User: The target is a polymer-forming cytoskeletal protein from Actinomycetes: MRTENGKIENRTTLTEYLQLHGMWVGDCTVTHGAHLQLHGTITGDLTVGKGSTATVHGMVSGHLTAIGRVEVAGMVVGRATGGGLTVARGAHVGR

The starting nanobody is: QVQLVESGGGLVQPGGSLRLSCVASGFTFSNTQDNWFRQAPGKEREFVAGVFGAIGYTYYADSVKGRFTVSRDDAKNTVYLQMNSLKPEDTGVYYCKRLSLTTGESLWGQGTQVTVSS

Computed backbone of the complex, before any changes:
């Protein structure tokens, strides 16, 4: 398991387990069976591919596309869509 | 030197209340995302509550909704966690974390112990 408290930039894909307390600058695609535990912020869109998973306890500033399983307890500023999506009561998704 | 210091923990009976404080020093920014986490012995740290400073939006883990309230006092550079209706399962070390949305870096406090026991 990898924990990151700082800023990640110049990456577009996540192919490993990451617990992110800092900031992912730009869009993030979680793929290849990876898992994202987001406690910090993604400044772009988040896409979680088939077979991959995520928990959103922080913020996604853009849109969320949940093909794999994603639980949202924090905030998605944009739209949240996809068959893998679960939105906890009290979480916020845009529109 | 940038630092977060938690306080306000202690021993309380089930059903009781505590108010935790997280005082930040050395910060030059107000644009932050602040979170509370807790860690019971032998378990991983778990998310408890958060607040986005720029928009004032608060959010909570399901296990604490309706019982805990996170808030922020910008004038005192302090984040609070009001914990009501405490249960033994709320026992643990409570940590605050601050993410600077300007630098993309996060900082952790040292933690404060909360024990809920009869």
């Amino acid at each position: 398991m990898r924990t990151e408290n700082g800023k990640i930039e110049n990456r577009t894909t996540l192919t490993e387990y990451l617990q992110l307390h800092g900031m992912w600058v730009g869009d993030c695609t979680v793929t290849h069976g990876a898992h994202l535990q987001l406690h910090g912020t993604i400044t772009g869109d988040l896409t979680v591919g088939k077979g991959s998973t995520a928990t959103v306890h922080g913020m996604v500033s853009g849109h969320l596309t949940a093909i794999g399983r994603v639980e949202v307890a924090g905030m998605v500023v944009g739209r949240a869509t996809g068959g893998g999506l679960t939105v906890a009561r009290g979480a916020h998704v845009g529109r | 030197q940038v630092q977060l210091v938690e306080s306000g923990g202690g021993l309380v009976q089930p059903g009781g209340s505590l108010r935790l404080s997280c005082v930040a020093s050395g910060f030059t920014f107000s644009n932050t995302q602040d979170n509370w986490f807790r860690q019971a012995p032998g378990k991983e740290r778990e998310f408890v509550a958060g607040v986005f400073g720029a928009i004032g939006y608060t959010y909570y883990a399901d296990s604490v909704k309706g019982r805990f309230t996170v808030s922020r006092d910008d004038a005192k550079n302090t984040v609070y966690l009001q914990m009501n209706s405490l249960k033994p399962e709320d026992t643990g070390v409570y940590y605050c974390k601050r993410l600077s949305l300007t630098t993309g870096e996060s900082l952790w406090g040292q933690g404060t112990q909360v024990t809920v026991s009869s």

Where do they meet?

Reply: Mostly at target loops rich in glycine, histidine and methionine. The binder's CDR3 lies along target N5 to K7 and H21 to M23, CDR1 meets H39 to T41, and CDR2 covers H57, M59, M75 and H92. Numbering is sequential along each chain, not an antibody scheme. All structures and outcomes here are computed, not measured.

User: What does G104R do to the binder?

Reply: It gives a predicted loss. G104 makes a backbone-to-backbone hydrogen bond with target K7, and the arginine candidate has no reliable pose. So close an approach may leave little room for a side chain.

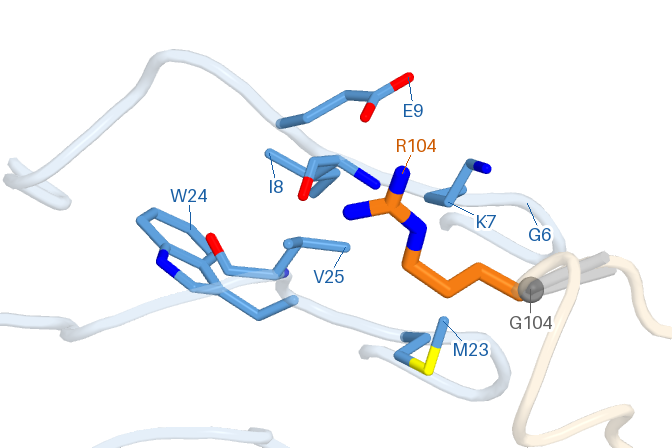
G104R overlaid on the earlier pose, with the old residue gray, the new one orange, and target residues including K7 and M23 blue. Each close-up shows one of several predicted models, with close polar atoms joined by dashes; the description keeps to bonds found in a majority of the models.

User: And Y59L?

Reply: Predicted affinity decreases. Y59 rests against target H57 and G74 and hydrogen-bonds to the H57 backbone. The candidate cannot be placed with confidence, plausibly because leucine lacks both ring and hydroxyl.

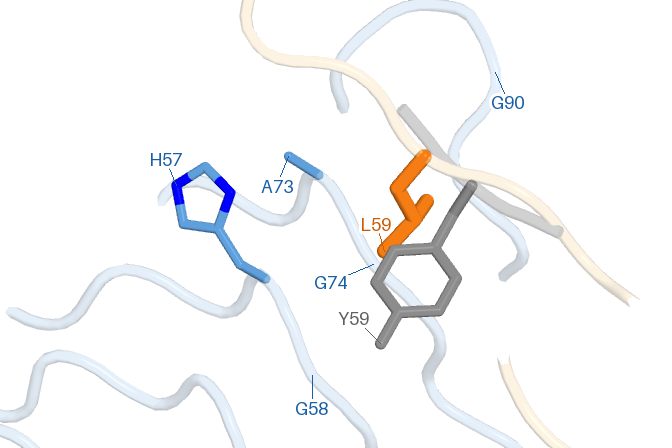
Y59L beside target H57, G58 and G74.

User: What about L101F?

Reply: This is computed to be favorable and becomes the working design. Leucine touches target M23, whereas phenylalanine lies against T41, perhaps suiting that surface with its broader face. Binder F47 also gains contact with target H39, and binder S106 trades two hydrogen bonds with target N5 for one to the H21 backbone.

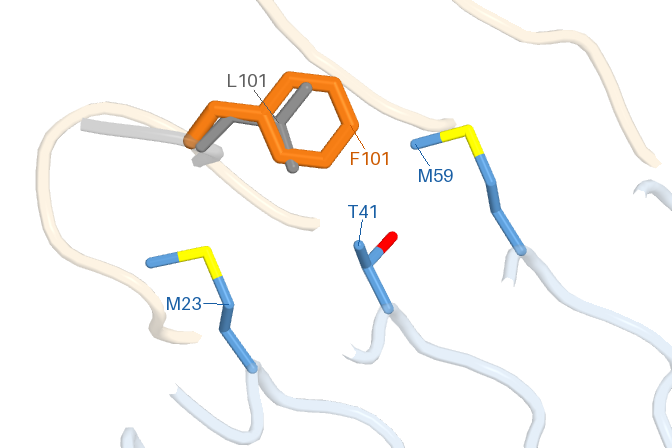
L101F among target M23, T41 and M59.

User: How does F52I+Y57V+T102G fare?

Reply: Predicted affinity increases, and all three edits carry forward. In CDR2, I52 keeps target M59 and M75 but leaves G58, while V57 keeps M75 and H92 without tyrosine's hydrogen bonds. The backbone of binder T58 gains a bond to target H92. Position 102 has no steady contact either way. Smaller side chains may let CDR2 settle closer, but no single edit can take credit.

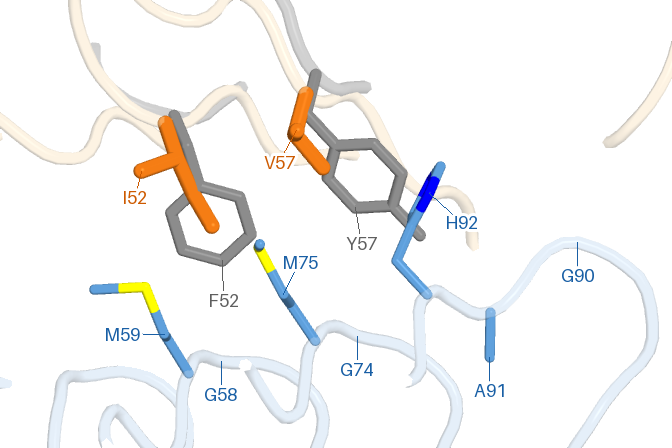
F52I and Y57V near target M59, M75 and H92.

User: What happens with K97H?

Reply: A large predicted loss. K97, at the base of CDR3, lies against target H21 and hydrogen-bonds to its side chain and backbone. No dependable pose emerges with histidine, which probably lacks the reach.

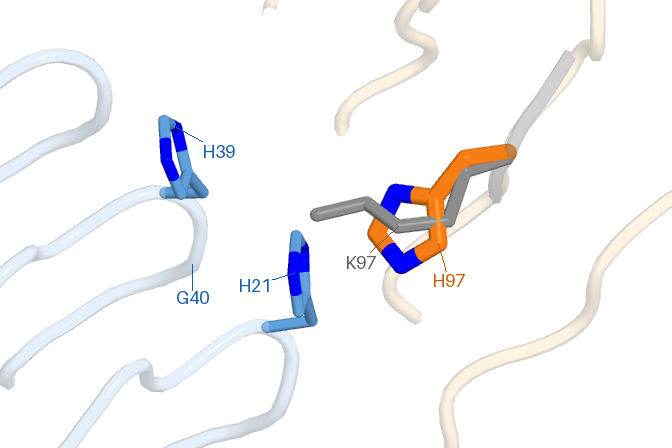
K97H overlaid on the earlier pose near target H21 and H39.

User: And F101L?

Reply: It is predicted to destabilize the complex greatly. F101 now touches target T41 and M59, and restoring leucine leaves the placement uncertain. Since the starting design accommodates leucine, the ring may matter more alongside the later edits.

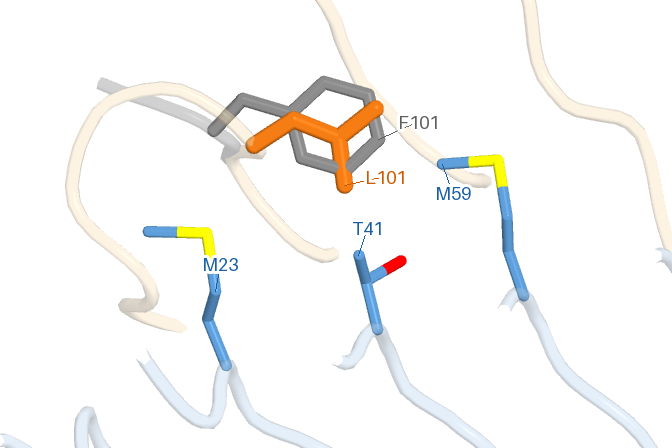
F101L on the earlier pose, with target M23, T41 and M59.

User: What of T58N+Y59F+L99W?

Reply: Predicted affinity decreases sharply. In the working design, T58 bonds to target H92, Y59 covers H57, G58 and G74, and L99 fits against G22, G40 and T41. Tryptophan might crowd those glycines, but with three edits and no trustworthy pose, the cause stays open.

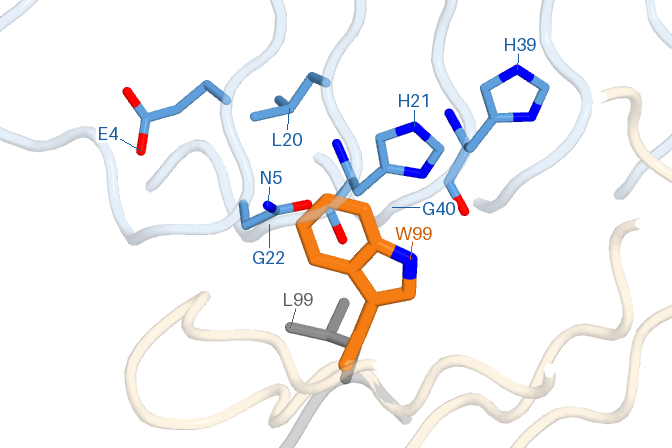
L99W superimposed on the earlier pose near target H21, G22 and G40.

User: How about K97N?

Reply: It is computed to be strongly unfavorable, with no settled pose. Asparagine can hydrogen-bond, as histidine can, so the contact with target H21 seems to need lysine's length, its charge or both.

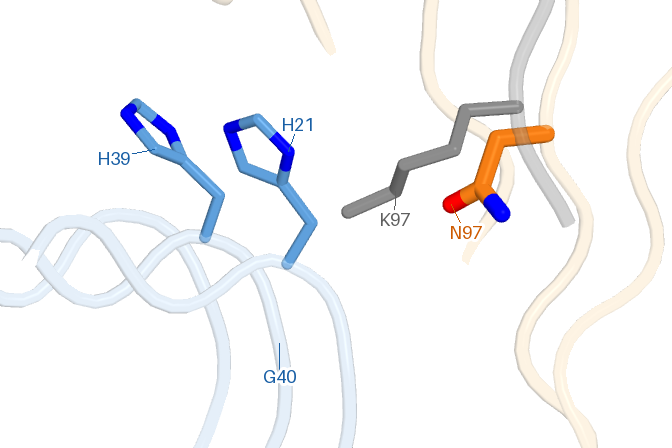
K97N beside target H21, H39 and G40.

User: And S106Q?

Reply: The predicted loss is large. S106 hydrogen-bonds to the backbones of target N5 and H21. Glutamine may be too long for that space, though the candidate's own contacts are unresolved.

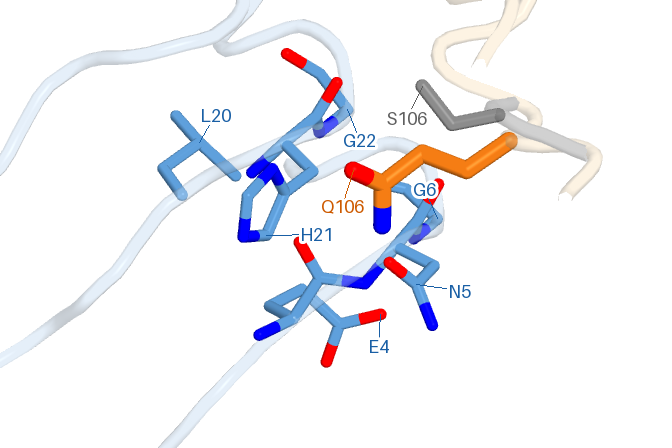
S106Q on the earlier pose near target N5 and H21.

User: What does T58S+F101Y+S106G do?

Reply: It is predicted to destabilize the complex markedly, leaving no credible pose. Glycine removes the serine hydroxyl near target H21, tyrosine adds one near T41 and M59, and serine trims the residue whose backbone meets H92. Their effects cannot be separated.

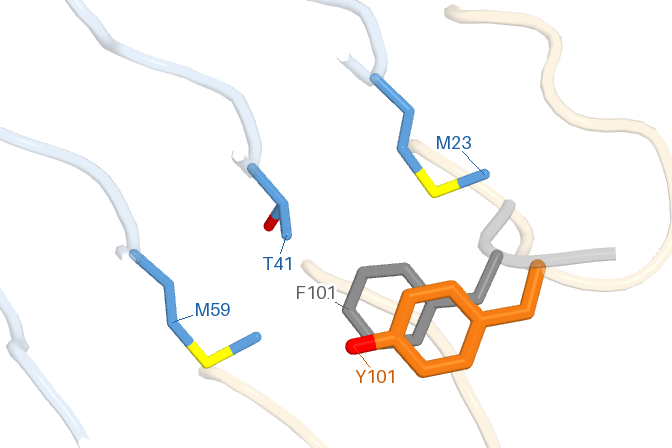
F101Y overlaid on the earlier pose beside target T41 and M59.

User: And Q33Y+Y59H+S106R?

Reply: Predicted affinity decreases steeply. Q33 in CDR1 hydrogen-bonds to target T41 and the backbones of H39 and G40, a network tyrosine is unlikely to reproduce. The other edits alter residues facing target H57 and H21, however, and without a reliable pose any could be responsible.

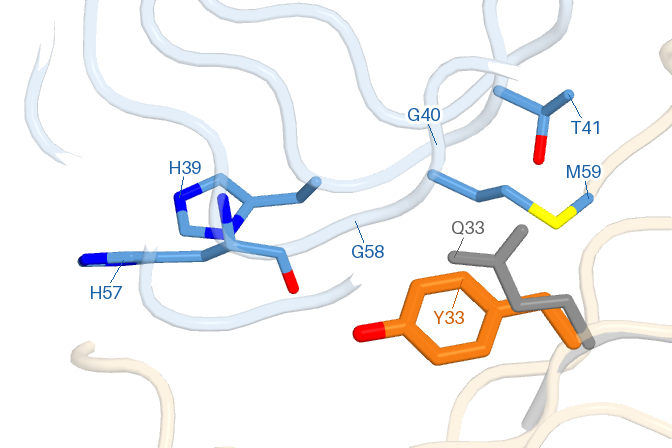
Q33Y on the earlier pose, with target H39, G40 and T41.

User: What about I55Y?

Reply: A predicted gain, and it joins the working design. Isoleucine touches only target M75, while tyrosine spans M59, M75 and V77. Aromatic rings pair well with methionine, and the wider coverage apparently outweighs two lost contacts: binder Y59 with target G58, and binder K97 with the H21 backbone.

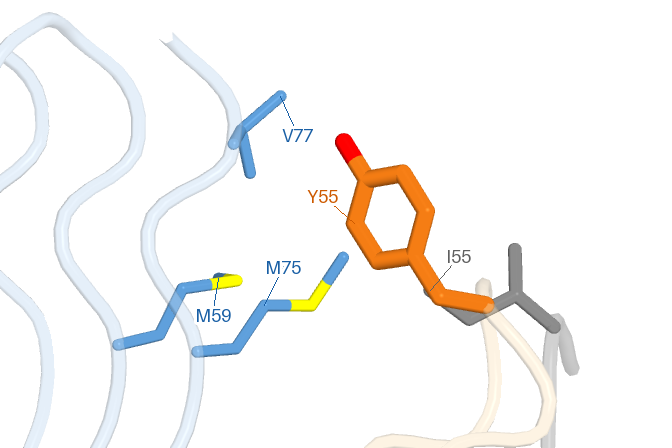
I55Y beside target M59, M75 and V77.

User: How does I52R fare?

Reply: It is computed to be highly unfavorable. I52 sits on target M59 and M75. The candidate finds no convincing placement, probably because arginine brings bulk and charge into a nonpolar patch.

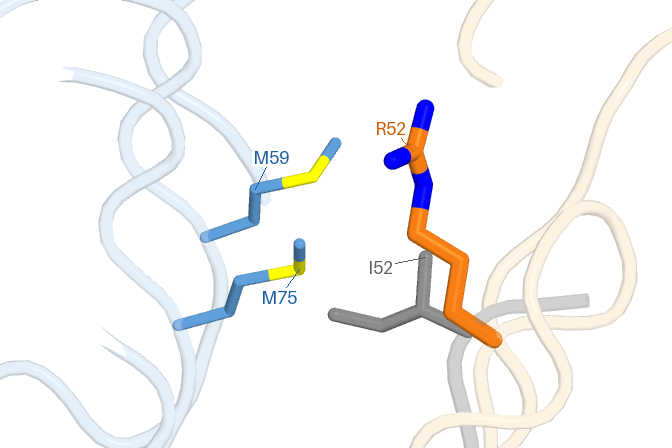
I52R superimposed on the earlier pose by target M59 and M75.

User: And A54I?

Reply: Predicted affinity is essentially unchanged, so the working design keeps alanine. Neither residue makes steady contact, suggesting that added nonpolar surface at this CDR2 position has nothing to cover.

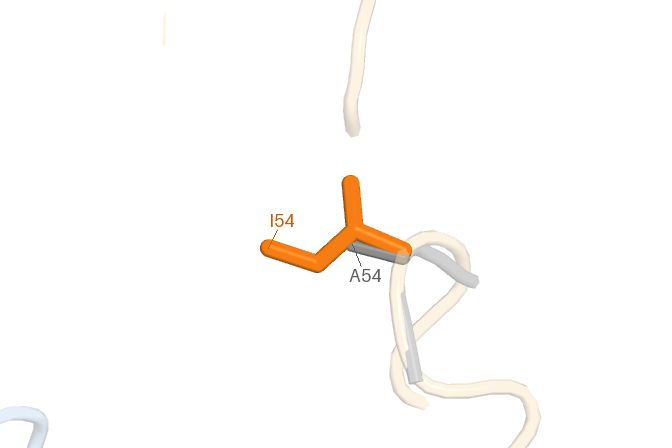
A54I, with no target residue close enough to draw.

User: What happens with G104P?

Reply: It brings a large predicted loss and an uncertain pose. G104 now makes backbone hydrogen bonds with target K7 and M23. Proline lacks the amide hydrogen and, like arginine, adds bulk where perhaps only glycine fits.

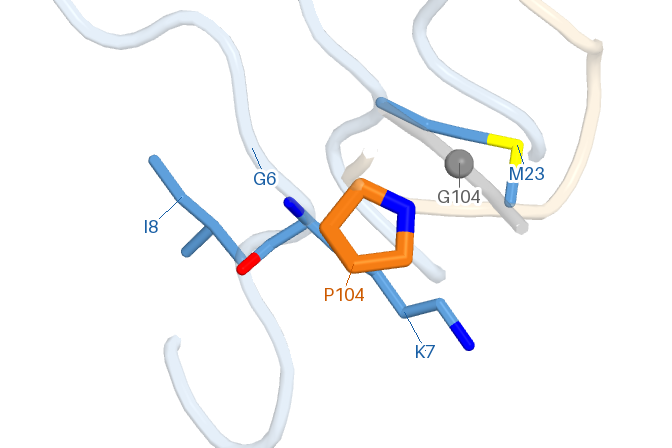
G104P on the earlier pose near target K7 and M23.

User: And T103R?

Reply: Predicted affinity decreases greatly. Both residues merely graze target K7, so local contacts do not explain it. Elsewhere, binder F101 gains target M23, but Q33 loses its bond to G40, Y55 its contact with V77, and T58 its bond to H92, hinting at a wider shift.

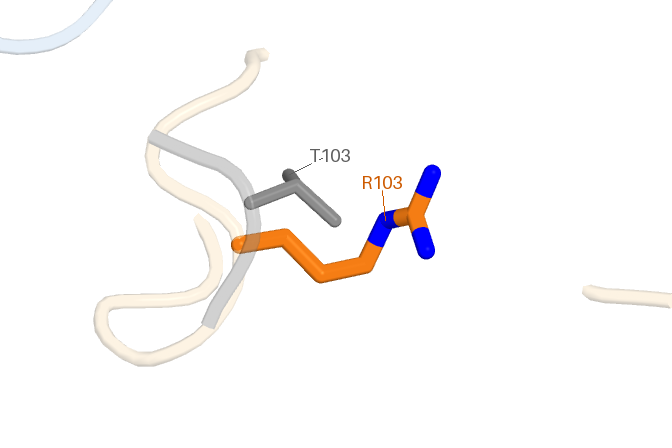
T103R, with no target residue near enough to show.

User: What does L99V do?

Reply: It is predicted to destabilize the complex severely. L99 reaches target G22 and G40. The shorter valine probably leaves a gap, although there is no firm pose to confirm it.

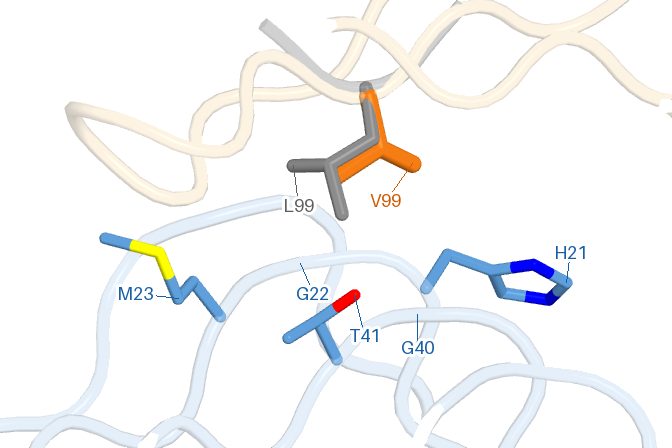
L99V overlaid on the earlier pose near target G22 and G40.

User: Which design comes out best overall?

Reply: The one carrying F52I+I55Y+Y57V+L101F+T102G, a large predicted gain over the start, with a moderately confident interface.

Its sequence is: QVQLVESGGGLVQPGGSLRLSCVASGFTFSNTQDNWFRQAPGKEREFVAGVIGAYGVTYYADSVKGRFTVSRDDAKNTVYLQMNSLKPEDTGVYYCKRLSFGTGESLWGQGTQVTVSS

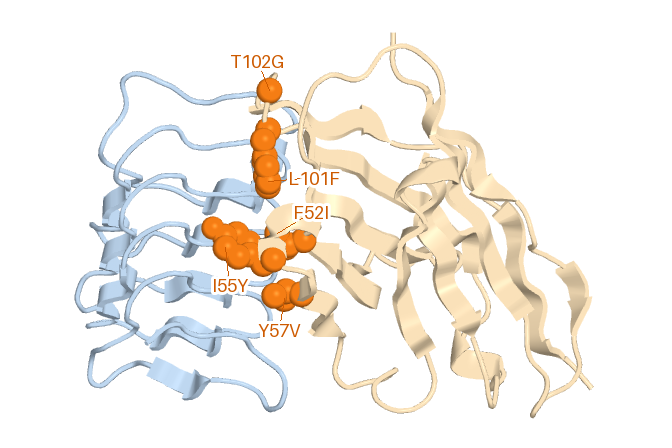
The final complex, with the target pale blue, the binder pale orange and side chains that differ from the start as orange spheres.

User: So what does this target want from a binder?

Reply: The predictions favor nonpolar coverage of target M59, M75 and V77, with aromatic rings at binder 55 and 101. Compact branched residues at 52 and 57 also suit it, though they are favored only as a set with G102.

Along the target's glycine-rich loops, they favor close fit and hydrogen bonds to exposed backbone. That means keeping the binder's long, charged K97, leucine at 99, tyrosine at 59, glycine at 104 and small, polar S106. Q33 looks valuable from its contacts, but is never edited alone.

They argue against arginine on the methionine patch or at 103, bulk at 104 or 106, and shorter side chains at 97 or 99.